Side chains at the interface of a nanobody and a viral ubiquitinyl hydrolase

A helical methionine stands out on our target, ubiquitinyl hydrolase 1 from a viral metagenome, because every CDR loop of the starting nanobody reaches it. All structures and binding effects here come from computer modelling rather than measurement.

Target sequence: MSCLFNSLSHFIPENSFVLRQKICDYLLENKPIIDGLDTAFVLSMEQPNYIQQMRSTNTWGGGIEIQCACNLWELRVLVRNDRDHGRIIEFIPLSGKVSKTIRLYWTGGHYEPIRESHLEI

Starting nanobody: QVQLQESGGGLVQPGGSLRLSCAASGFTFSDYSMSWVRQAPGEGREWVSSIKEDGGETYYADSVKGRFTIARDNVKNTLYLLMDSLKSDDTAVYYCARLEISRGPLLRAYWGQGTQVTVSS

The predicted pose of the binder on its target:
Amino acid sequence: MSCLFNSLSHFIPENSFVLRQKICDYLLENKPIIDGLDTAFVLSMEQPNYIQQMRSTNTWGGGIEIQCACNLWELRVLVRNDRDHGRIIEFIPLSGKVSKTIRLYWTGGHYEPIRESHLEI
Amino acid sequence: QVQLQESGGGLVQPGGSLRLSCAASGFTFSDYSMSWVRQAPGEGREWVSSIKEDGGETYYADSVKGRFTIARDNVKNTLYLLMDSLKSDDTAVYYCARLEISRGPLLRAYWGQGTQVTVSS
């Protein structure tokens, strides 16, 4: 299910499939992802074929892919988590350079883009 | 609250051995994969090894394969790193780490205070 990548495509001028492939290519390059640590560290906590599985549109994206998107597109991503009392979780590029802030909504099983008409008042 | 405390570091000669320990508290240790990460002076952090919750799968960076062994004791809530055939390149502060990843917007690392390993003749 591509709900994260579909949500990102609302803000990034790429279709969801291309976004997915670019994030997977970023992972394959073993670049820093979290706290300066590389793909090998992050993926050691996952399945052996994580990247190959993530290229499939049947695989759900999550926090790893959000952080990769931040790093690739210089995004600040704010995710509102309704399963955690509407708490907002912030992802920022490791570089610290932010070109755009976007907002997503996590329902506990689904990502959606937050549009201007749906912004928290 | 999550607490991780490393011990067992020290000064050793090349070819020597050390055993690092990490005492874990403030969480259900047996529910989490655990990692060792190191940082040499002036360098970024480098992933060393990971072990799954039940100890059934272990992973190593290429730089340490065959020389280092990760282990855990879920009764004592302790993570171990047995280091053999130490080289000067292994000189670093070694950290015990817990990484939280989910399909929701959760990507968070917890670190200990670190223990210094110095390999020098």

Numbering runs sequentially along each chain, not by an antibody scheme. The nanobody's framework covers target L37 and F41, while CDR3 runs past target G63 and rests P105 against target V79, I89, F91 and W106. Each variant is made from the best design so far, the incumbent.

We begin with L99->R in CDR3, where leucine lies against target F41 and M45. The binder bearing it is predicted to underperform the incumbent. No reliable pose emerges, but a charge is probably ill suited to these nonpolar neighbors.

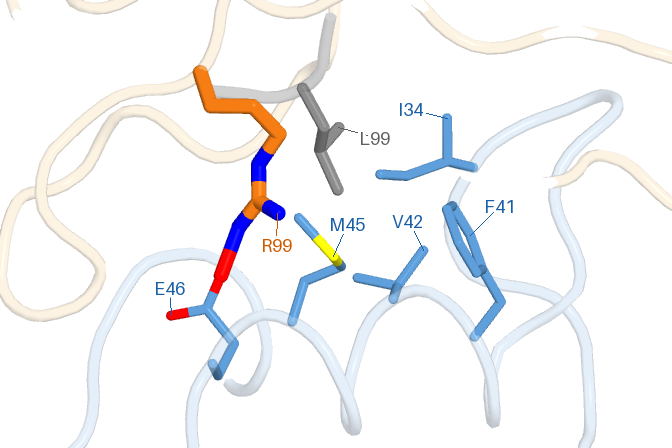
L99->R near target F41, V42 and M45, with the old side chain gray, the new one orange and target residues blue. Here and below, any dashes link polar atoms that lie close in one sampled model; the discussion ignores those that don't recur across predictions.

Next come S33->V, S50->Q, L99->W and G104->T, spread across the CDRs. S33 and L99 touch target M45, S50 hydrogen bonds to target S44, and the G104 backbone bonds to target G63 and Y111. This variant is modelled to bind less strongly than the incumbent. Its placement is uncertain; every substitution adds bulk, but none can be singled out.

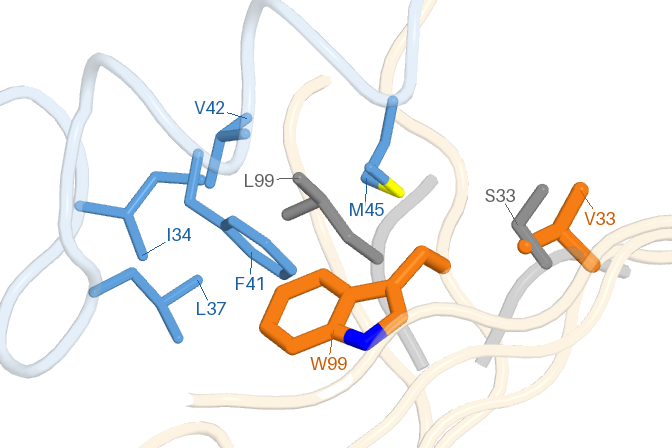
L99->W and S33->V with target L37, F41 and M45.

Now take S33->Y and S35->M in CDR1, with R103->Y and L107->K in CDR3. Both serines lie by target M45, R103 rests on target W60, and L107 nestles among target I34, G63, I64 and Q67. The prediction is a worse binder than the incumbent. Without a dependable structure, a charge in leucine's place is only one suspect.

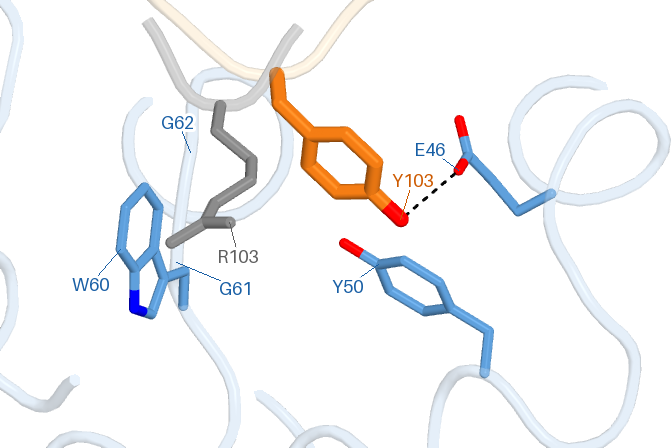
R103->Y with target W60, G61 and G62.

S33->W, alone, replaces the small serine against target M45 with the largest side chain. My read of the prediction is a probable loss in affinity. The new contacts are unresolved, though the indole ring may simply lack room.

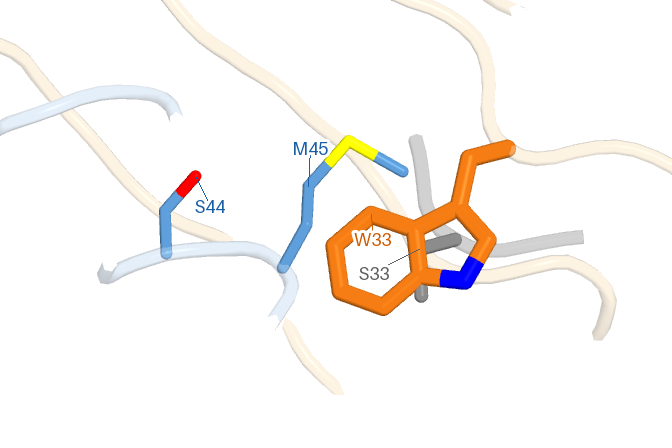
S33->W with target S44 and M45.

Consider S35->M, Y59->H, I101->H and L107->S. S35 grazes target F41 and M45, Y59 in CDR2 grazes target S44, and I101 and L107 in CDR3 both meet target I64. The resulting binder is expected to underperform the incumbent. It cannot be placed reliably, and lost nonpolar packing in CDR3 is one possible cause.

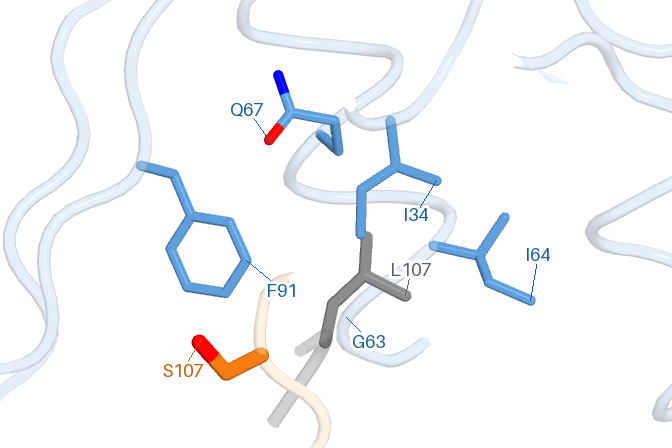
L107->S, laid onto the earlier design's pose, with target I34, I64 and Q67.

G104->V adds a branched side chain where the CDR3 backbone bonds to target G63 and Y111. Computed binding is weaker than the incumbent's, and the pose is uncertain. Glycine permits close approaches and backbone angles that valine resists, which this loop may need.

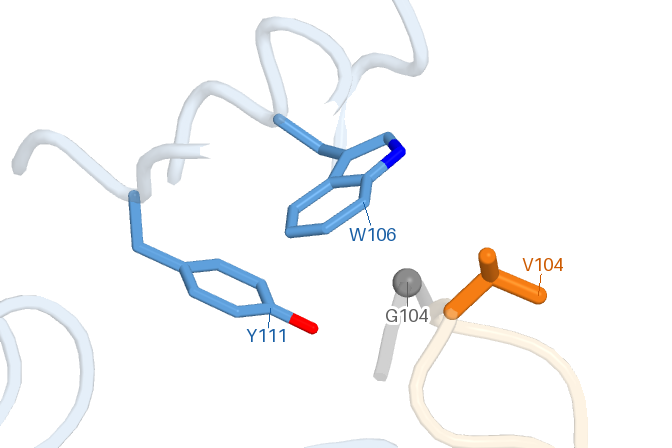
G104->V with target W106 and Y111.

Another variant combines S35->R, I101->H, L107->W and A109->K. S35 brushes target F41, I101 and L107 contact target I64, and A109 in CDR3 skims target I34 and D35. It is predicted to be a worse binder than the incumbent. No trustworthy pose is available to separate the effects of bulk and charge.

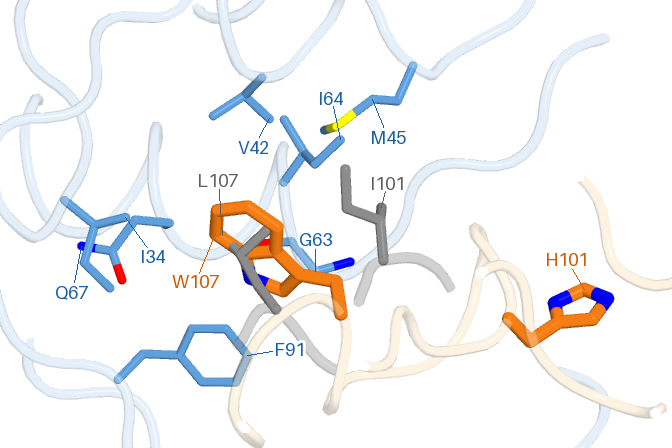
L107->W and I101->H with target I34, M45, I64 and Q67.

S33->G removes the CDR1 side chain that leans on target M45. I read this prediction as a probable large gain in affinity, and the variant becomes the incumbent. Glycine only brushes target M45, which now packs with binder Y59 instead of L99. Extra room may let the methionine settle differently, consistent with the losses in every variant carrying a larger residue at 33.

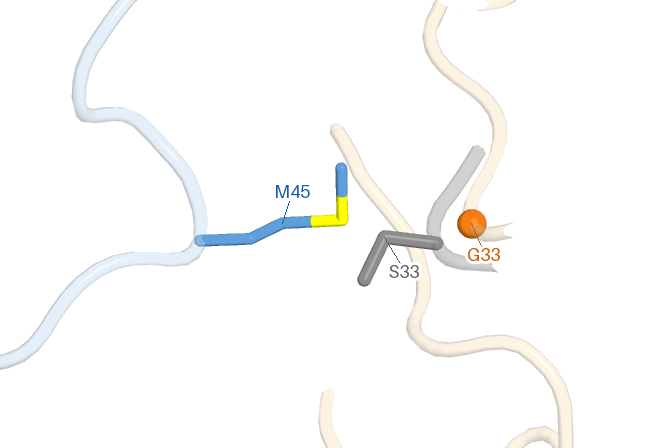
S33->G with target M45.

With G33 carried forward, S102->G alters a CDR3 residue whose backbone bonds to that of target G63. This binder is predicted to perform about like the incumbent. The bond persists, and framework R45 gains one to the backbone of target D35. The serine side chain seems dispensable, but the substitution is not adopted here.

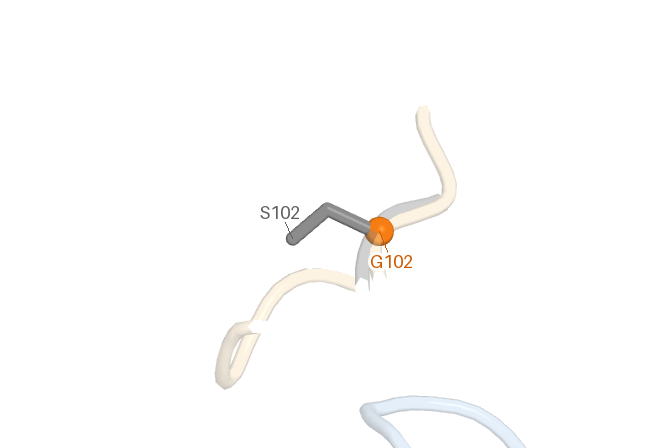
S102->G, with no target residue near enough to draw.

I51->L moves a branch point in a CDR2 residue at the fringe of target M45. The variant is modelled to bind about as strongly as the incumbent, which stays. Leucine's contact is equally faint, probably explaining the indifference.

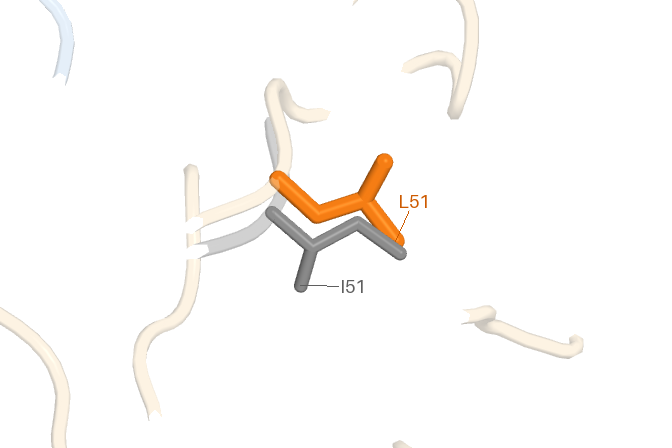
I51->L, with no target residue close enough to show.

R103->S shortens a CDR3 residue that lies on target W60 and makes a backbone hydrogen bond to target Y111. By prediction it is about as good a binder as the incumbent, so arginine remains. Serine merely skims target G61, G62, W106 and Y111, suggesting that the W60 contact adds little.

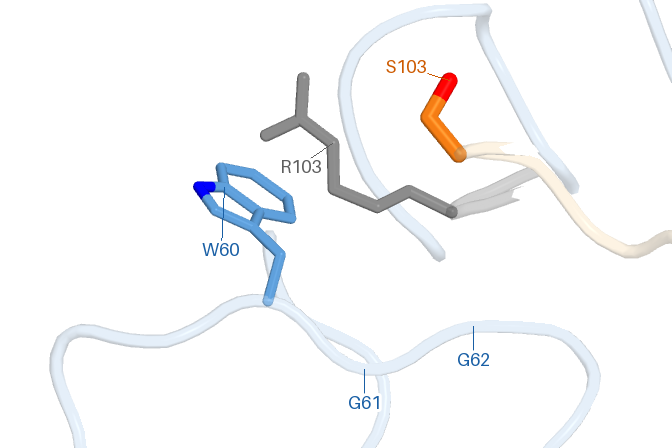
R103->S with target W60, G61 and G62.

L107->K now appears alone, at the CDR3 leucine seated among target I34, G63, I64 and Q67. The prediction points to a probable large loss in affinity. No convincing pose results, presumably because burying lysine's charge here is costly.

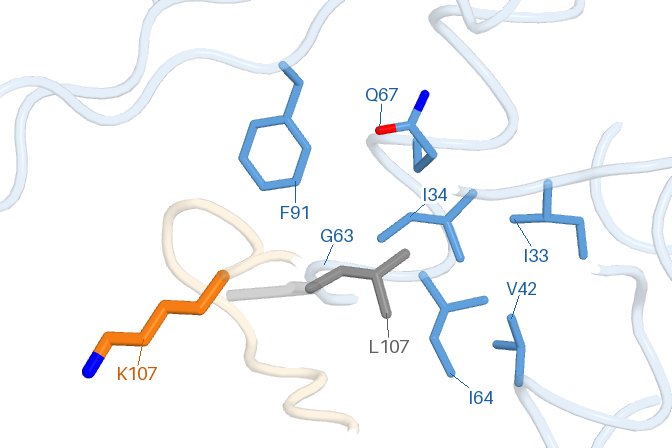
L107->K, laid onto the earlier design's pose, with target I34, I64, Q67 and F91.

R103->K, G104->I, P105->L and L107->F rewrite much of CDR3. The original residues touch, respectively, target W60, G63, the hydrophobic strands around F91, and I34. The binder bearing them is predicted to fall far below the incumbent. Its pose is unresolved; losing both glycine and proline could reshape the loop, though the effects cannot be separated.

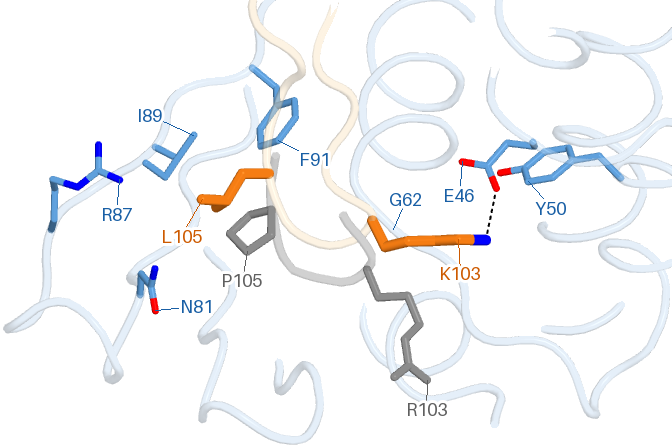
R103->K and P105->L with target E46, G62, I89 and F91.

L107->V shortens the leucine that spans target I34, G63, I64 and Q67. The variant is computed to bind less strongly than the incumbent. Valine keeps target I34 and G63 but loses I64 and Q67, so reach appears to matter along with nonpolar character.

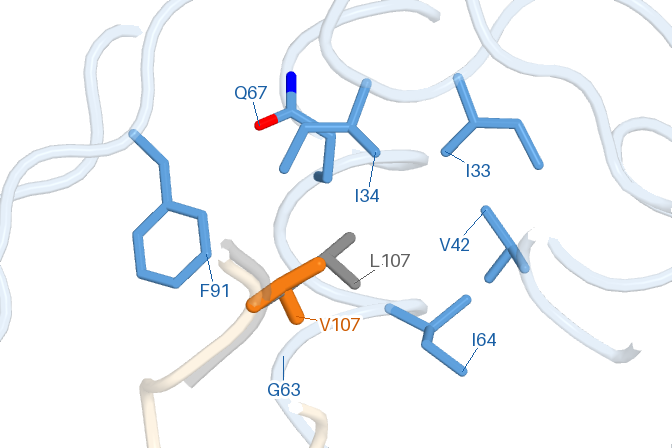
L107->V with target I34, G63, I64 and Q67.

Take S50->V, Y59->T, R103->L and G104->E together. S50 and Y59 contact target S44 and M45, R103 touches target W60, and G104 bonds to target G63 and Y111. The model predicts a far worse binder than the incumbent and offers no firm pose. Replacing G104 is a plausible contributor, given the valine result, but the other substitutions may share responsibility.

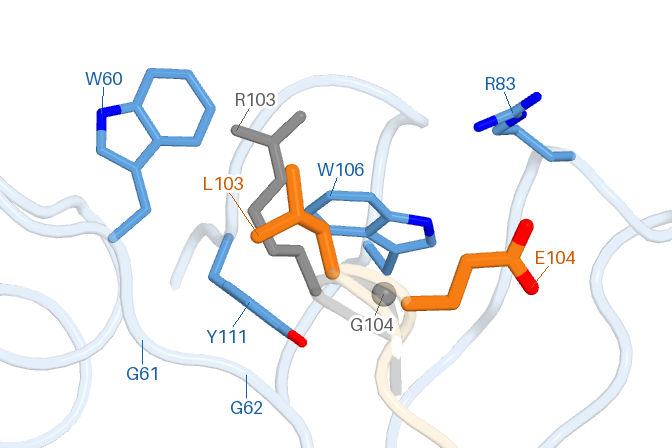
R103->L and G104->E with target W60, W106 and Y111.

A109->V enlarges a CDR3 alanine that just reaches target I34, D35 and F41. My read of the prediction is a probable gain in affinity, making this the incumbent. Valine itself only grazes target L37. Elsewhere, binder K52 gains a bond to the backbone of target E46, L99 meets target L37, and R45 shifts from target L37 to G36, while S50 and Y59 lose their packing with target M45. The interface may resettle slightly, but these contacts give no clear explanation.

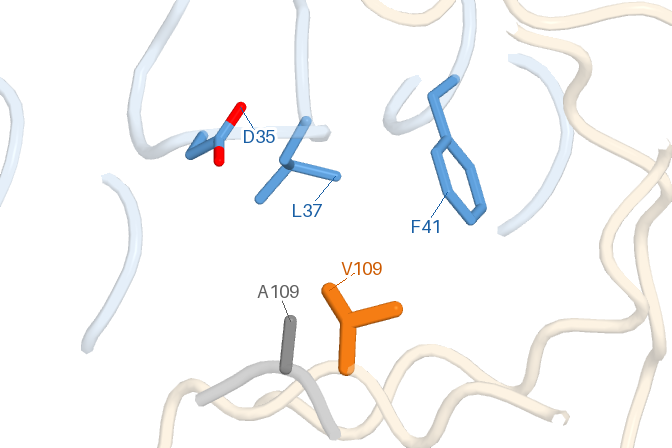
A109->V with target D35, L37 and F41.

Onto G33 and V109 go G56->Y, I101->S, S102->G and R108->T. I101 lies against target E46 and I64, and S102 bonds to target G63; G56 in CDR2 and R108 in CDR3 make no lasting contact. This binder is predicted to outperform the incumbent and replaces it. S101 hydrogen bonds to target E46 while still touching I64, G102 keeps the backbone bond, T108 brushes target I34, and Y56 makes no steady contact. A hydroxyl plausibly suits the glutamate better than a hydrocarbon does, but no variant isolates that effect.

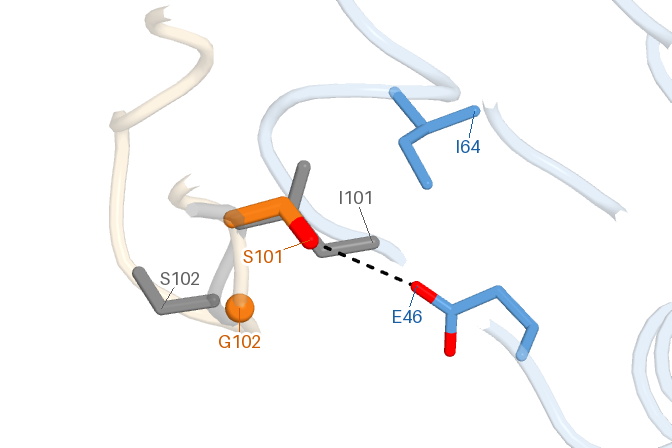
I101->S and S102->G with target E46 and I64.

The best design overall thus carries S33->G, G56->Y, I101->S, S102->G, R108->T and A109->V. Its interface is modelled with confidence, and it is predicted to bind far better than the starting nanobody.

Final sequence: QVQLQESGGGLVQPGGSLRLSCAASGFTFSDYGMSWVRQAPGEGREWVSSIKEDGYETYYADSVKGRFTIARDNVKNTLYLLMDSLKSDDTAVYYCARLESGRGPLLTVYWGQGTQVTVSS

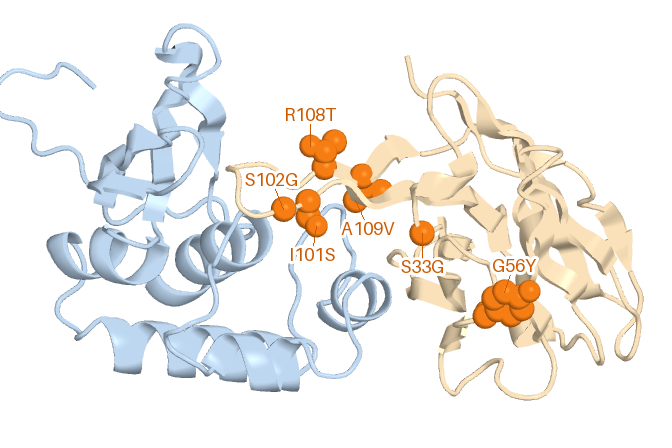
The final complex, with the target pale blue, the binder pale orange and side chains that differ from the start as orange spheres.

What does this target want? In the modelled complex, binder V37, W47, L99, V109 and W111 give nonpolar cover to the patch around target L37 and F41. Binder P105 sits on the hydrophobic strands, though it is never varied alone, and the backbone at binder positions 102 and 104 bonds to target G63.

On the binder, the predictions favor glycine at 33, leaving room for target M45, glycine at 104, leucine at 99 and 107, and valine over alanine at 109. More tentatively, they favor a small hydrogen bond donor at 101, facing target E46. They tolerate leucine at 51, glycine at 102 and serine at 103. They argue against bulk at 33 or 104, positive charge at 99 or 107, and a shorter side chain at 107.